An antibody Fv against a DUF3658 domain-containing protein

The starting design is an antibody Fv that sits across a helix and a neighbouring loop of a DUF3658 domain-containing protein from Pseudomonadota.

Target: MSSTDALDNFILDAVDSSWQKVAMVVAKAITDQGLEFPKSEDDAEFVASRIRLLVQAGHLEAAGDVSNWRFSEIRRAAISAGAA

Starting design: VH: EVQLQESGPSLVKPSQTLSLTCSVTGDSITDNIWSWIRKFPGNKLEYMGYILNERLIFYHPSLKSRISITRDTSKNQHYLQLSSVTTEDTATYYCANEDDGYWGEGTLVTVSA VL: DIVLTQSPATLSVTPGDSVSLSCRASQSVSRYLHWYQQKSHESPRLLIKYATQLQSGIPSRFSGSGSGTDFTLSINSVETEDFGMYFCQQLSTDLITFGGGTKLEIK

In silico complex, binder last:
């Protein structure tokens, strides 16, 4: 099992200050050969859950509700405190 | 410049599978979300689904039992298959880049005996 | 399903007029509303995403406003190339729907 730290770092490295589709970041993560996921879980939903946590923690900003991740966007927060 | 072009048969018989190709030029399909939308007679639009890659595909719930969206990255193409068609599937079918919101020119498919 | 009702169905104007096109949702869609333009014999193109965000390359005479259930696309000083169909689209749920469209035509 890869640590959730590795996935969180992958997400943060894939997302810059420009708005990006959450679904694109999910797709890249689930096809990355260096990441491992819980065996009995939907990989895409697991990645989406980590993205929601990174938004809640102020590392990412969301356009819209990240619970509807198939159609929402994210970007890096300007500072760790979530400033634009 | 990114361009999208739909192609496939213009006439399909009921109960057959409708198969369309979206050819993309000017950029690689691997870095975008590619969708299919159709427009019925009377200008009613219906979102059908999208593909990012083989592990992440979305199908509109109203079509989930009949739809398949696939891609071939070596040809820079994506494909729509809609099974068990009826005359109610007669529409102009568009492929689109989800990020840019740019659609292809569309192709009319008529389902008729 | 969330129904989007666009009004008016047809709007006839003279170039130079400023206009507002309405899209009303049957329930709240927050800001998950896009606006598209389709001119005669052309492909649709995205104008506004998430109710207010002007798409890159779209002239600044276009703007969007609203949230929840009531949305407006505004065109300040209509130009001859602006005539055509305008559609709204909501993406607040997996059951994505479009409005019926407003035709903008020359008076």

Numbering is sequential along each chain. CDR-H2 lies along the target's helix from Ala23 to Ile30, and heavy-chain Arg55 forms a salt bridge with the target's Asp43. The light chain meets the target from Gly64 to Glu73, and both chains surround the target's Phe71. All structures and effects on binding here come from computation, not experiment. Each variant is built on the best design so far, the parent, and compared with it.

1. We begin with light-chain Tyr32Phe, Ser92Ala and Ile96Val. Tyr32 lies against the target's Gly64 and Asp65, hydrogen-bonding to the latter's backbone; Ser92 bonds through its backbone to the target's Asn68; Ile96 touches the target's Phe71. The trio may make the Fv a more potent binder, and becomes the parent. Phe32 gives up the hydrogen bond but reaches Phe71, while Ala92 and Val96 preserve the old contacts. Added aromatic packing could explain the gain, though no change is isolated.

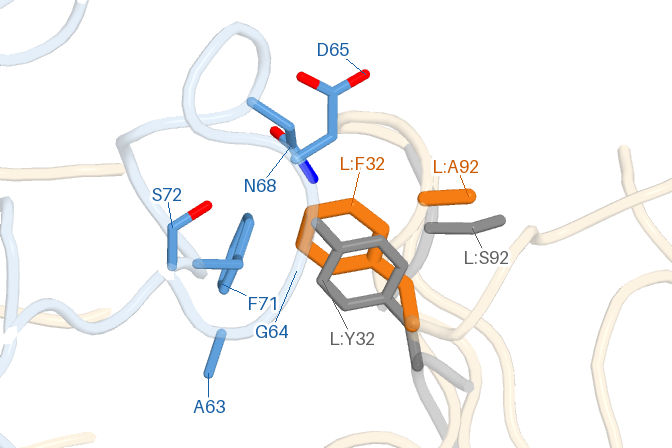
Light-chain Tyr32Phe and Ser92Ala near the target's Gly64, Asp65, Asn68 and Phe71, with old side chains gray, new ones orange and target residues blue. These views use one predicted model apiece and draw its polar contacts as dashes; a bond that most other predictions lack is treated as absent in the text.

2. Light-chain Lys49Pro replaces a framework lysine that forms a salt bridge with the target's Glu73. Its predicted effect is to weaken binding greatly, so the parent stays. The variant cannot be placed reliably on the target. Proline removes the charge and may also distort the backbone leading into CDR-L2.

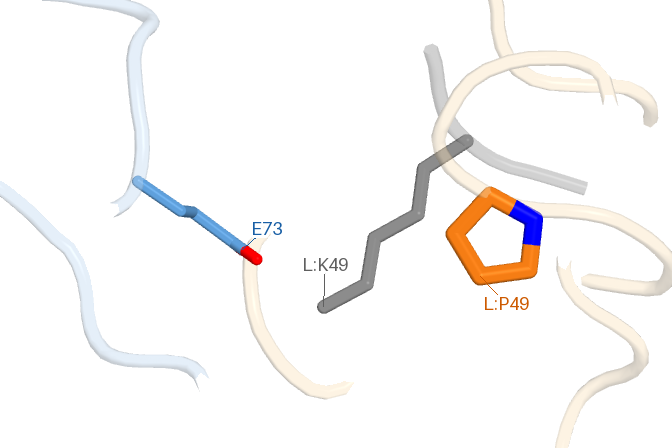
Light-chain Lys49Pro beside the target's Glu73, with the variant laid onto the parent's pose.

3. Light-chain Tyr50Ser changes a residue that rests against the target's Ala63, Ser72 and Glu73 and hydrogen-bonds to the Phe71 backbone. Binding would probably be badly compromised, and the change is dropped. No dependable pose emerges. Serine has a hydroxyl too, but presumably lacks the reach to make that bond or cover the same surface.

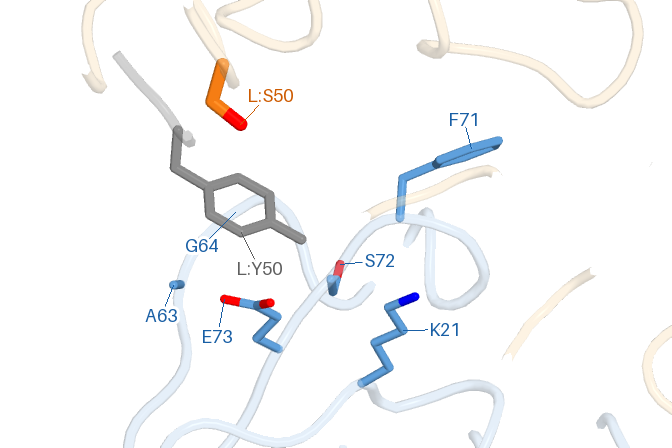
Light-chain Tyr50Ser with the target's Ala63, Phe71, Ser72 and Glu73.

4. Heavy-chain Asn32Arg and Glu98Tyr come with light-chain Val96Tyr. Asn32 and Glu98 only graze the target's Met24 and Lys21, respectively, while Val96 contacts its Phe71. Introduce these and you get a steep predicted decline in binding, so the parent stands. The binding mode is uncertain. Tyrosine may be too bulky beside Phe71, but either heavy-chain change could be responsible.

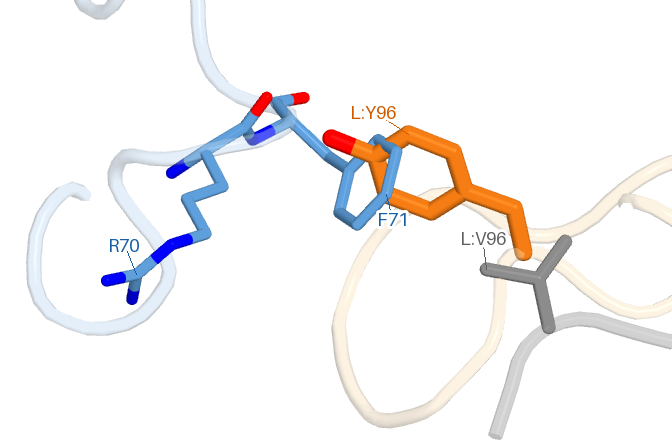
Light-chain Val96Tyr near the target's Arg70 and Phe71, with the variant laid onto the parent's pose.

5. Heavy-chain Leu52Ile alters the side chain lying on the target's Ala23, Met24 and Ala27. Predicted binding is better than the parent's, and the change is carried forward. Isoleucine meets the same residues, and heavy-chain Leu56 now reaches the target's Ile30. Branching nearer the backbone may fit this alanine-rich helix face more snugly.

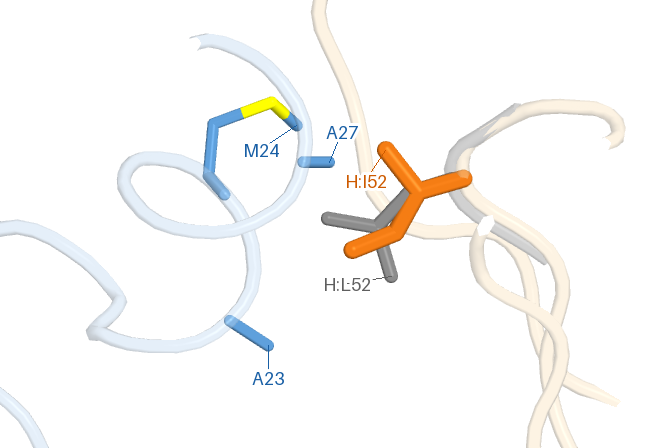
Heavy-chain Leu52Ile against the target's Ala23, Met24 and Ala27.

6. Light-chain Leu91Thr puts a smaller, polar residue where leucine touches the target's Phe71. This variant should bind about as avidly as the parent, which is retained. Threonine keeps that contact and makes a backbone hydrogen bond to the target's Asn68. Losses elsewhere may offset this: heavy-chain Leu56 leaves the target's Ile30, and light-chain Phe32 its Ser72.

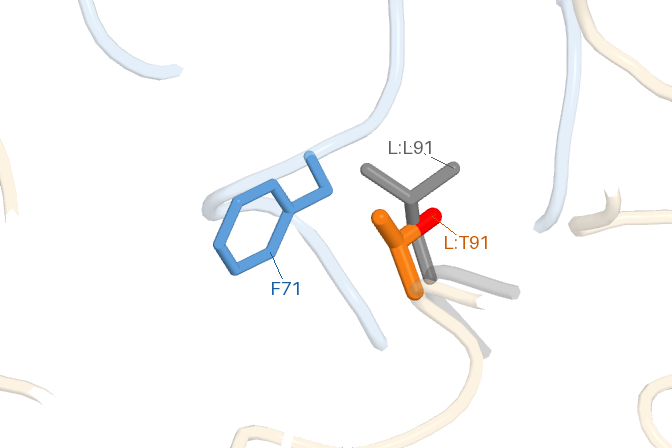
Light-chain Leu91Thr beside the target's Phe71.

7. Heavy-chain Asn32Tyr enlarges a CDR-H1 residue that just brushes the target's Met24. The change may leave the Fv about equally potent, and is not kept. Tyrosine gets no more purchase on Met24, suggesting that this position lies at the rim of the interface.

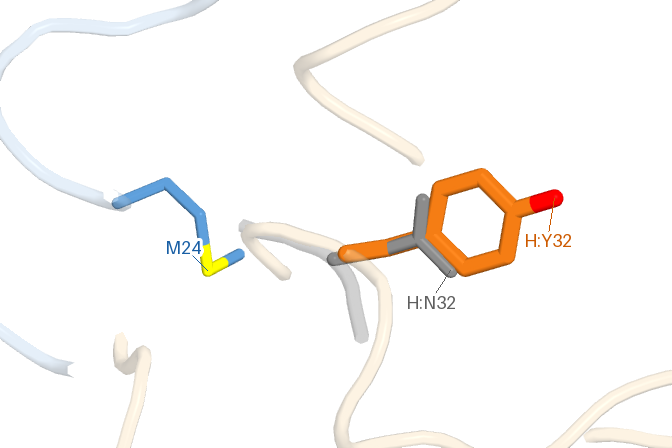
Heavy-chain Asn32Tyr near the target's Met24.

8. Heavy-chain Ile52Val is paired with light-chain Arg31Asn. Ile52 covers the target's Ala23, Met24 and Ala27, while Arg31 scarcely meets its Gly64. Together they are predicted to strengthen binding, giving a new parent. Val52 and Asn31 keep the old contacts. Heavy-chain Tyr50 and Leu56 gain the target's Ala23, though Leu56 loses Ile30, and light-chain Phe32 gains the target's Asn68. A smaller branched residue may let its neighbours settle closer, but Asn31 could also contribute.

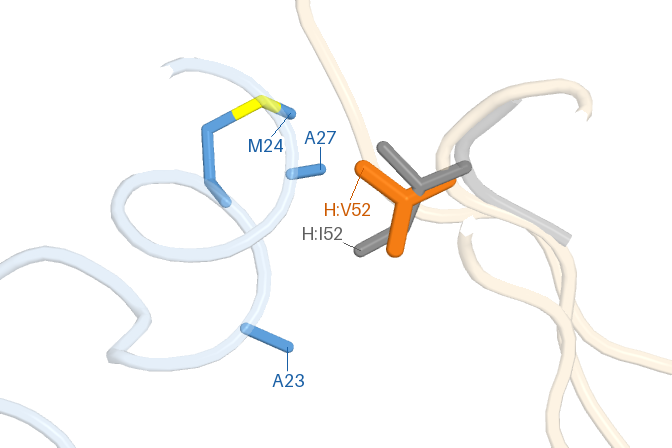
Heavy-chain Ile52Val against the target's Ala23, Met24 and Ala27.

9. This variant combines heavy-chain Tyr50Leu and light-chain Tyr50Ser. The heavy-chain tyrosine touches the target's Ala23 and Phe71 and hydrogen-bonds to its Arg70 backbone; the light-chain one spans the target's Ala63, Gly64 and Glu73 and bonds to its Phe71 backbone. Binding would probably suffer severely, so both tyrosines stay. Leucine retains only Phe71, and serine makes no lasting contact. A new salt bridge from light-chain Asp94 to the target's Arg70 evidently cannot compensate. The serine was already very damaging alone, so leucine's share is unclear.

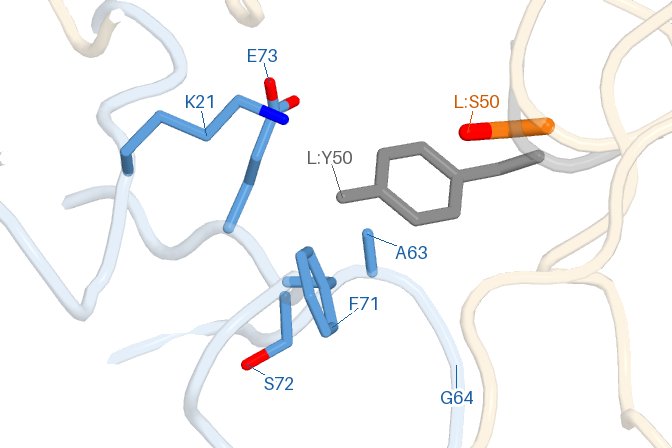
Light-chain Tyr50Ser with the target's Ala63, Gly64, Phe71 and Glu73.

10. Next come heavy-chain Phe58Lys and Glu98His with light-chain Lys49Asn. Phe58 leans on the target's Arg70 and Phe71, Glu98 skims its Lys21, and Lys49 pairs with its Glu73. The result is a sharp predicted decline in binding, and the parent is unchanged. His98 finds the target's Lys21, Arg70 and Phe71, but Lys58 brings positive charge next to Arg70, and heavy-chain Tyr50 loses its hydrogen bond there. The Lys49 salt bridge disappears, and heavy-chain Asp99 approaches the like-charged Glu73. Repulsion plausibly contributes at both sites.

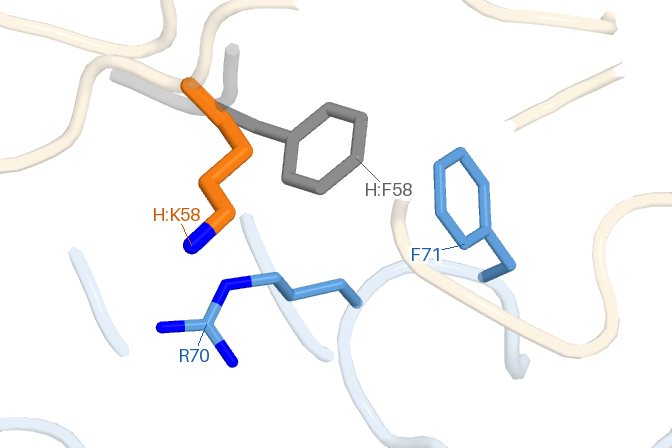
Heavy-chain Phe58Lys beside the target's Arg70 and Phe71.

11. Heavy-chain Asn53Asp joins light-chain Asn31Asp and Lys49Ala. Asn53 hydrogen-bonds to the target's Ala27 backbone, Asn31 grazes its Gly64, and Lys49 bridges to its Glu73. Predicted binding is worse than the parent's, and none is kept. Asp31 remains marginal, Ala49 loses Glu73, and Asp53 only brushes the helix, probably because it cannot donate a hydrogen bond to a backbone carbonyl. Either lost polar contact could matter.

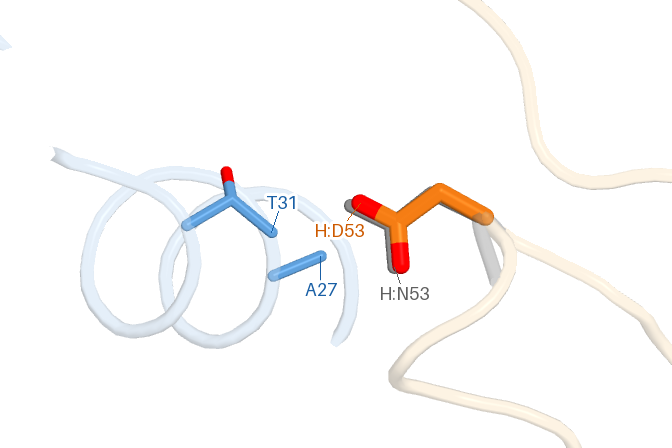
Heavy-chain Asn53Asp near the target's Ala27 and Thr31.

12. Heavy-chain Asn32Tyr and Phe58Leu accompany light-chain Gln53Met. Asn32 is at the edge of the target's Met24, Phe58 contacts its Arg70 and Phe71, and Gln53 hardly reaches its Trp19 and Ala63. This variant should bind more avidly and becomes the parent. Tyr32 stays peripheral, Leu58 keeps its partners, and Met53 settles against Trp19 and Ala63. Light-chain Lys49 fits closer against the target's Glu73, although some heavy-chain packing is lost. Methionine filling a nonpolar patch is an attractive explanation, but its effect cannot be separated from the others.

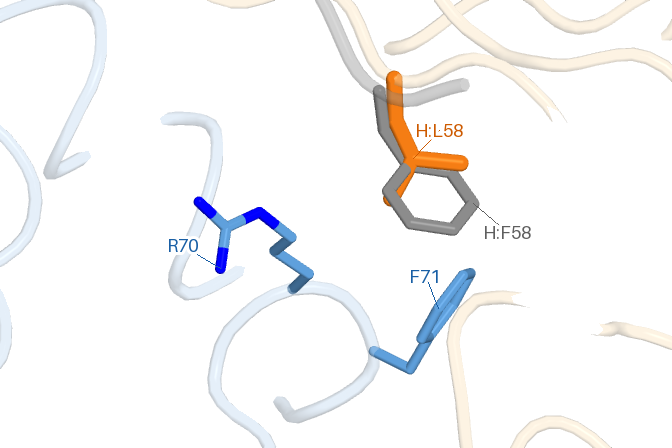
Heavy-chain Phe58Leu beside the target's Arg70 and Phe71.

13. Heavy-chain Asp99Asn and light-chain Ser30Gly alter one residue that skims the target's Lys21 and another with no persistent contact. They may leave potency about where it was, so the parent remains. Neither replacement picks up anything new, consistent with both positions being peripheral.

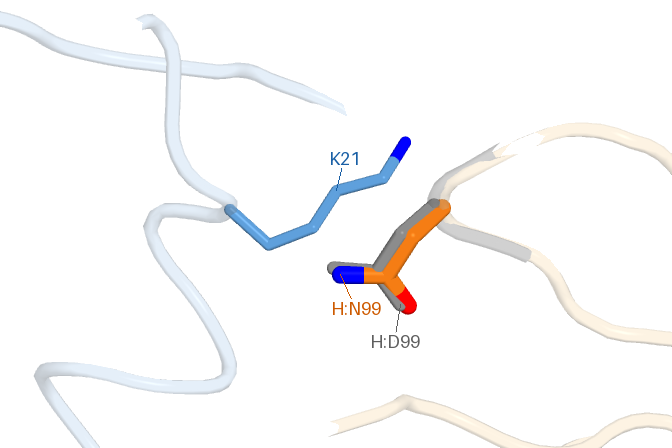
Heavy-chain Asp99Asn near the target's Lys21.

14. Heavy-chain Leu56Ile is combined with light-chain Met53Glu. Leu56 nestles among the target's Ala23, Val26, Ala27 and Trp69, while Met53 covers its Trp19 and Ala63. The pair is expected to weaken binding and is set aside. Ile56 shifts to Ala27 and Ile30, losing the rest, and Glu53 makes only glancing contact. Poorer shape at the first site and charge on a nonpolar patch at the second could both contribute.

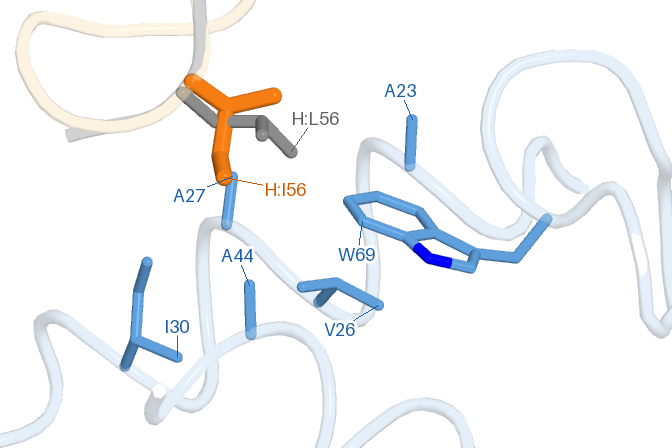
Heavy-chain Leu56Ile among the target's Ala23, Val26, Ala27, Ile30 and Trp69.

15. Heavy-chain Thr30Lys, Tyr50Trp and Asn53Gln are made together. Thr30 grazes the target's Met24 and Lys28, Tyr50 touches its Phe71 and hydrogen-bonds to its Arg70 backbone, and Asn53 bonds to its Ala27 backbone. Binding would probably be heavily compromised, so the parent is kept. Lys30 stays marginal. Trp50 and Gln53 touch more target residues, and heavy-chain Asp31 gains a salt bridge with the target's Lys28. Both hydrogen bonds vanish, however, and heavy-chain Leu58 loses Arg70, suggesting that added bulk cannot replace precise polar geometry.

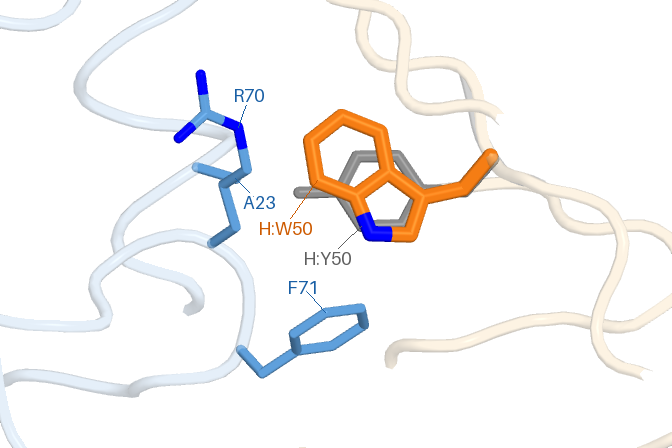
Heavy-chain Tyr50Trp with the target's Ala23, Arg70 and Phe71.

The best design is variant 12, with a confidently modelled interface and far better predicted binding than the start. It carries heavy-chain Asn32Tyr, Leu52Val and Phe58Leu, and light-chain Arg31Asn, Tyr32Phe, Gln53Met, Ser92Ala and Ile96Val.

Final design: VH: EVQLQESGPSLVKPSQTLSLTCSVTGDSITDYIWSWIRKFPGNKLEYMGYIVNERLILYHPSLKSRISITRDTSKNQHYLQLSSVTTEDTATYYCANEDDGYWGEGTLVTVSA VL: DIVLTQSPATLSVTPGDSVSLSCRASQSVSNFLHWYQQKSHESPRLLIKYATMLQSGIPSRFSGSGSGTDFTLSINSVETEDFGMYFCQQLATDLVTFGGGTKLEIK

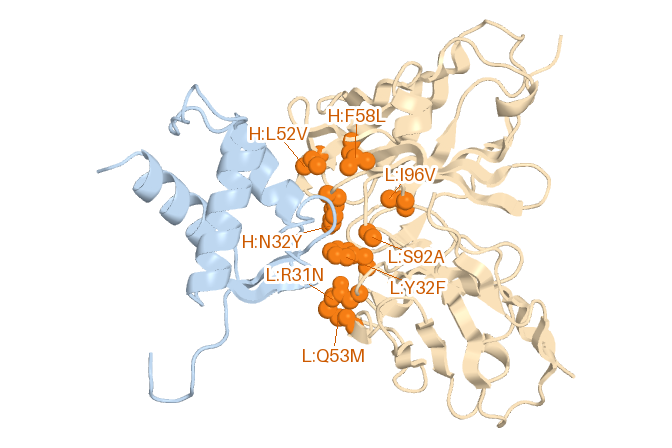
The final complex, target pale blue and binder pale orange, with side chains that differ from the start as orange spheres.

For this target, the predictions favor nonpolar packing around Phe71, supplied by light-chain Phe32, Leu91 (or threonine) and Val96 and heavy-chain Leu58. Against the target's helix they favor a compact, branched residue at heavy-chain 52 and leucine at heavy-chain 56; beside its Trp19, methionine at light-chain 53. They favor keeping the polar anchors: tyrosine at position 50 of both chains and heavy-chain Asn53 for the target's backbone, and light-chain Lys49 for its Glu73. Heavy-chain Arg55 retains its salt bridge to the target's Asp43 but is never varied.

Many of these preferences are inferred from grouped changes. The clearest things to avoid are serine at light-chain 50 and proline at light-chain 49. More tentatively, the predictions disfavor positive charge beside the target's Arg70, acid beside its Trp19, and larger rings crowding its Phe71.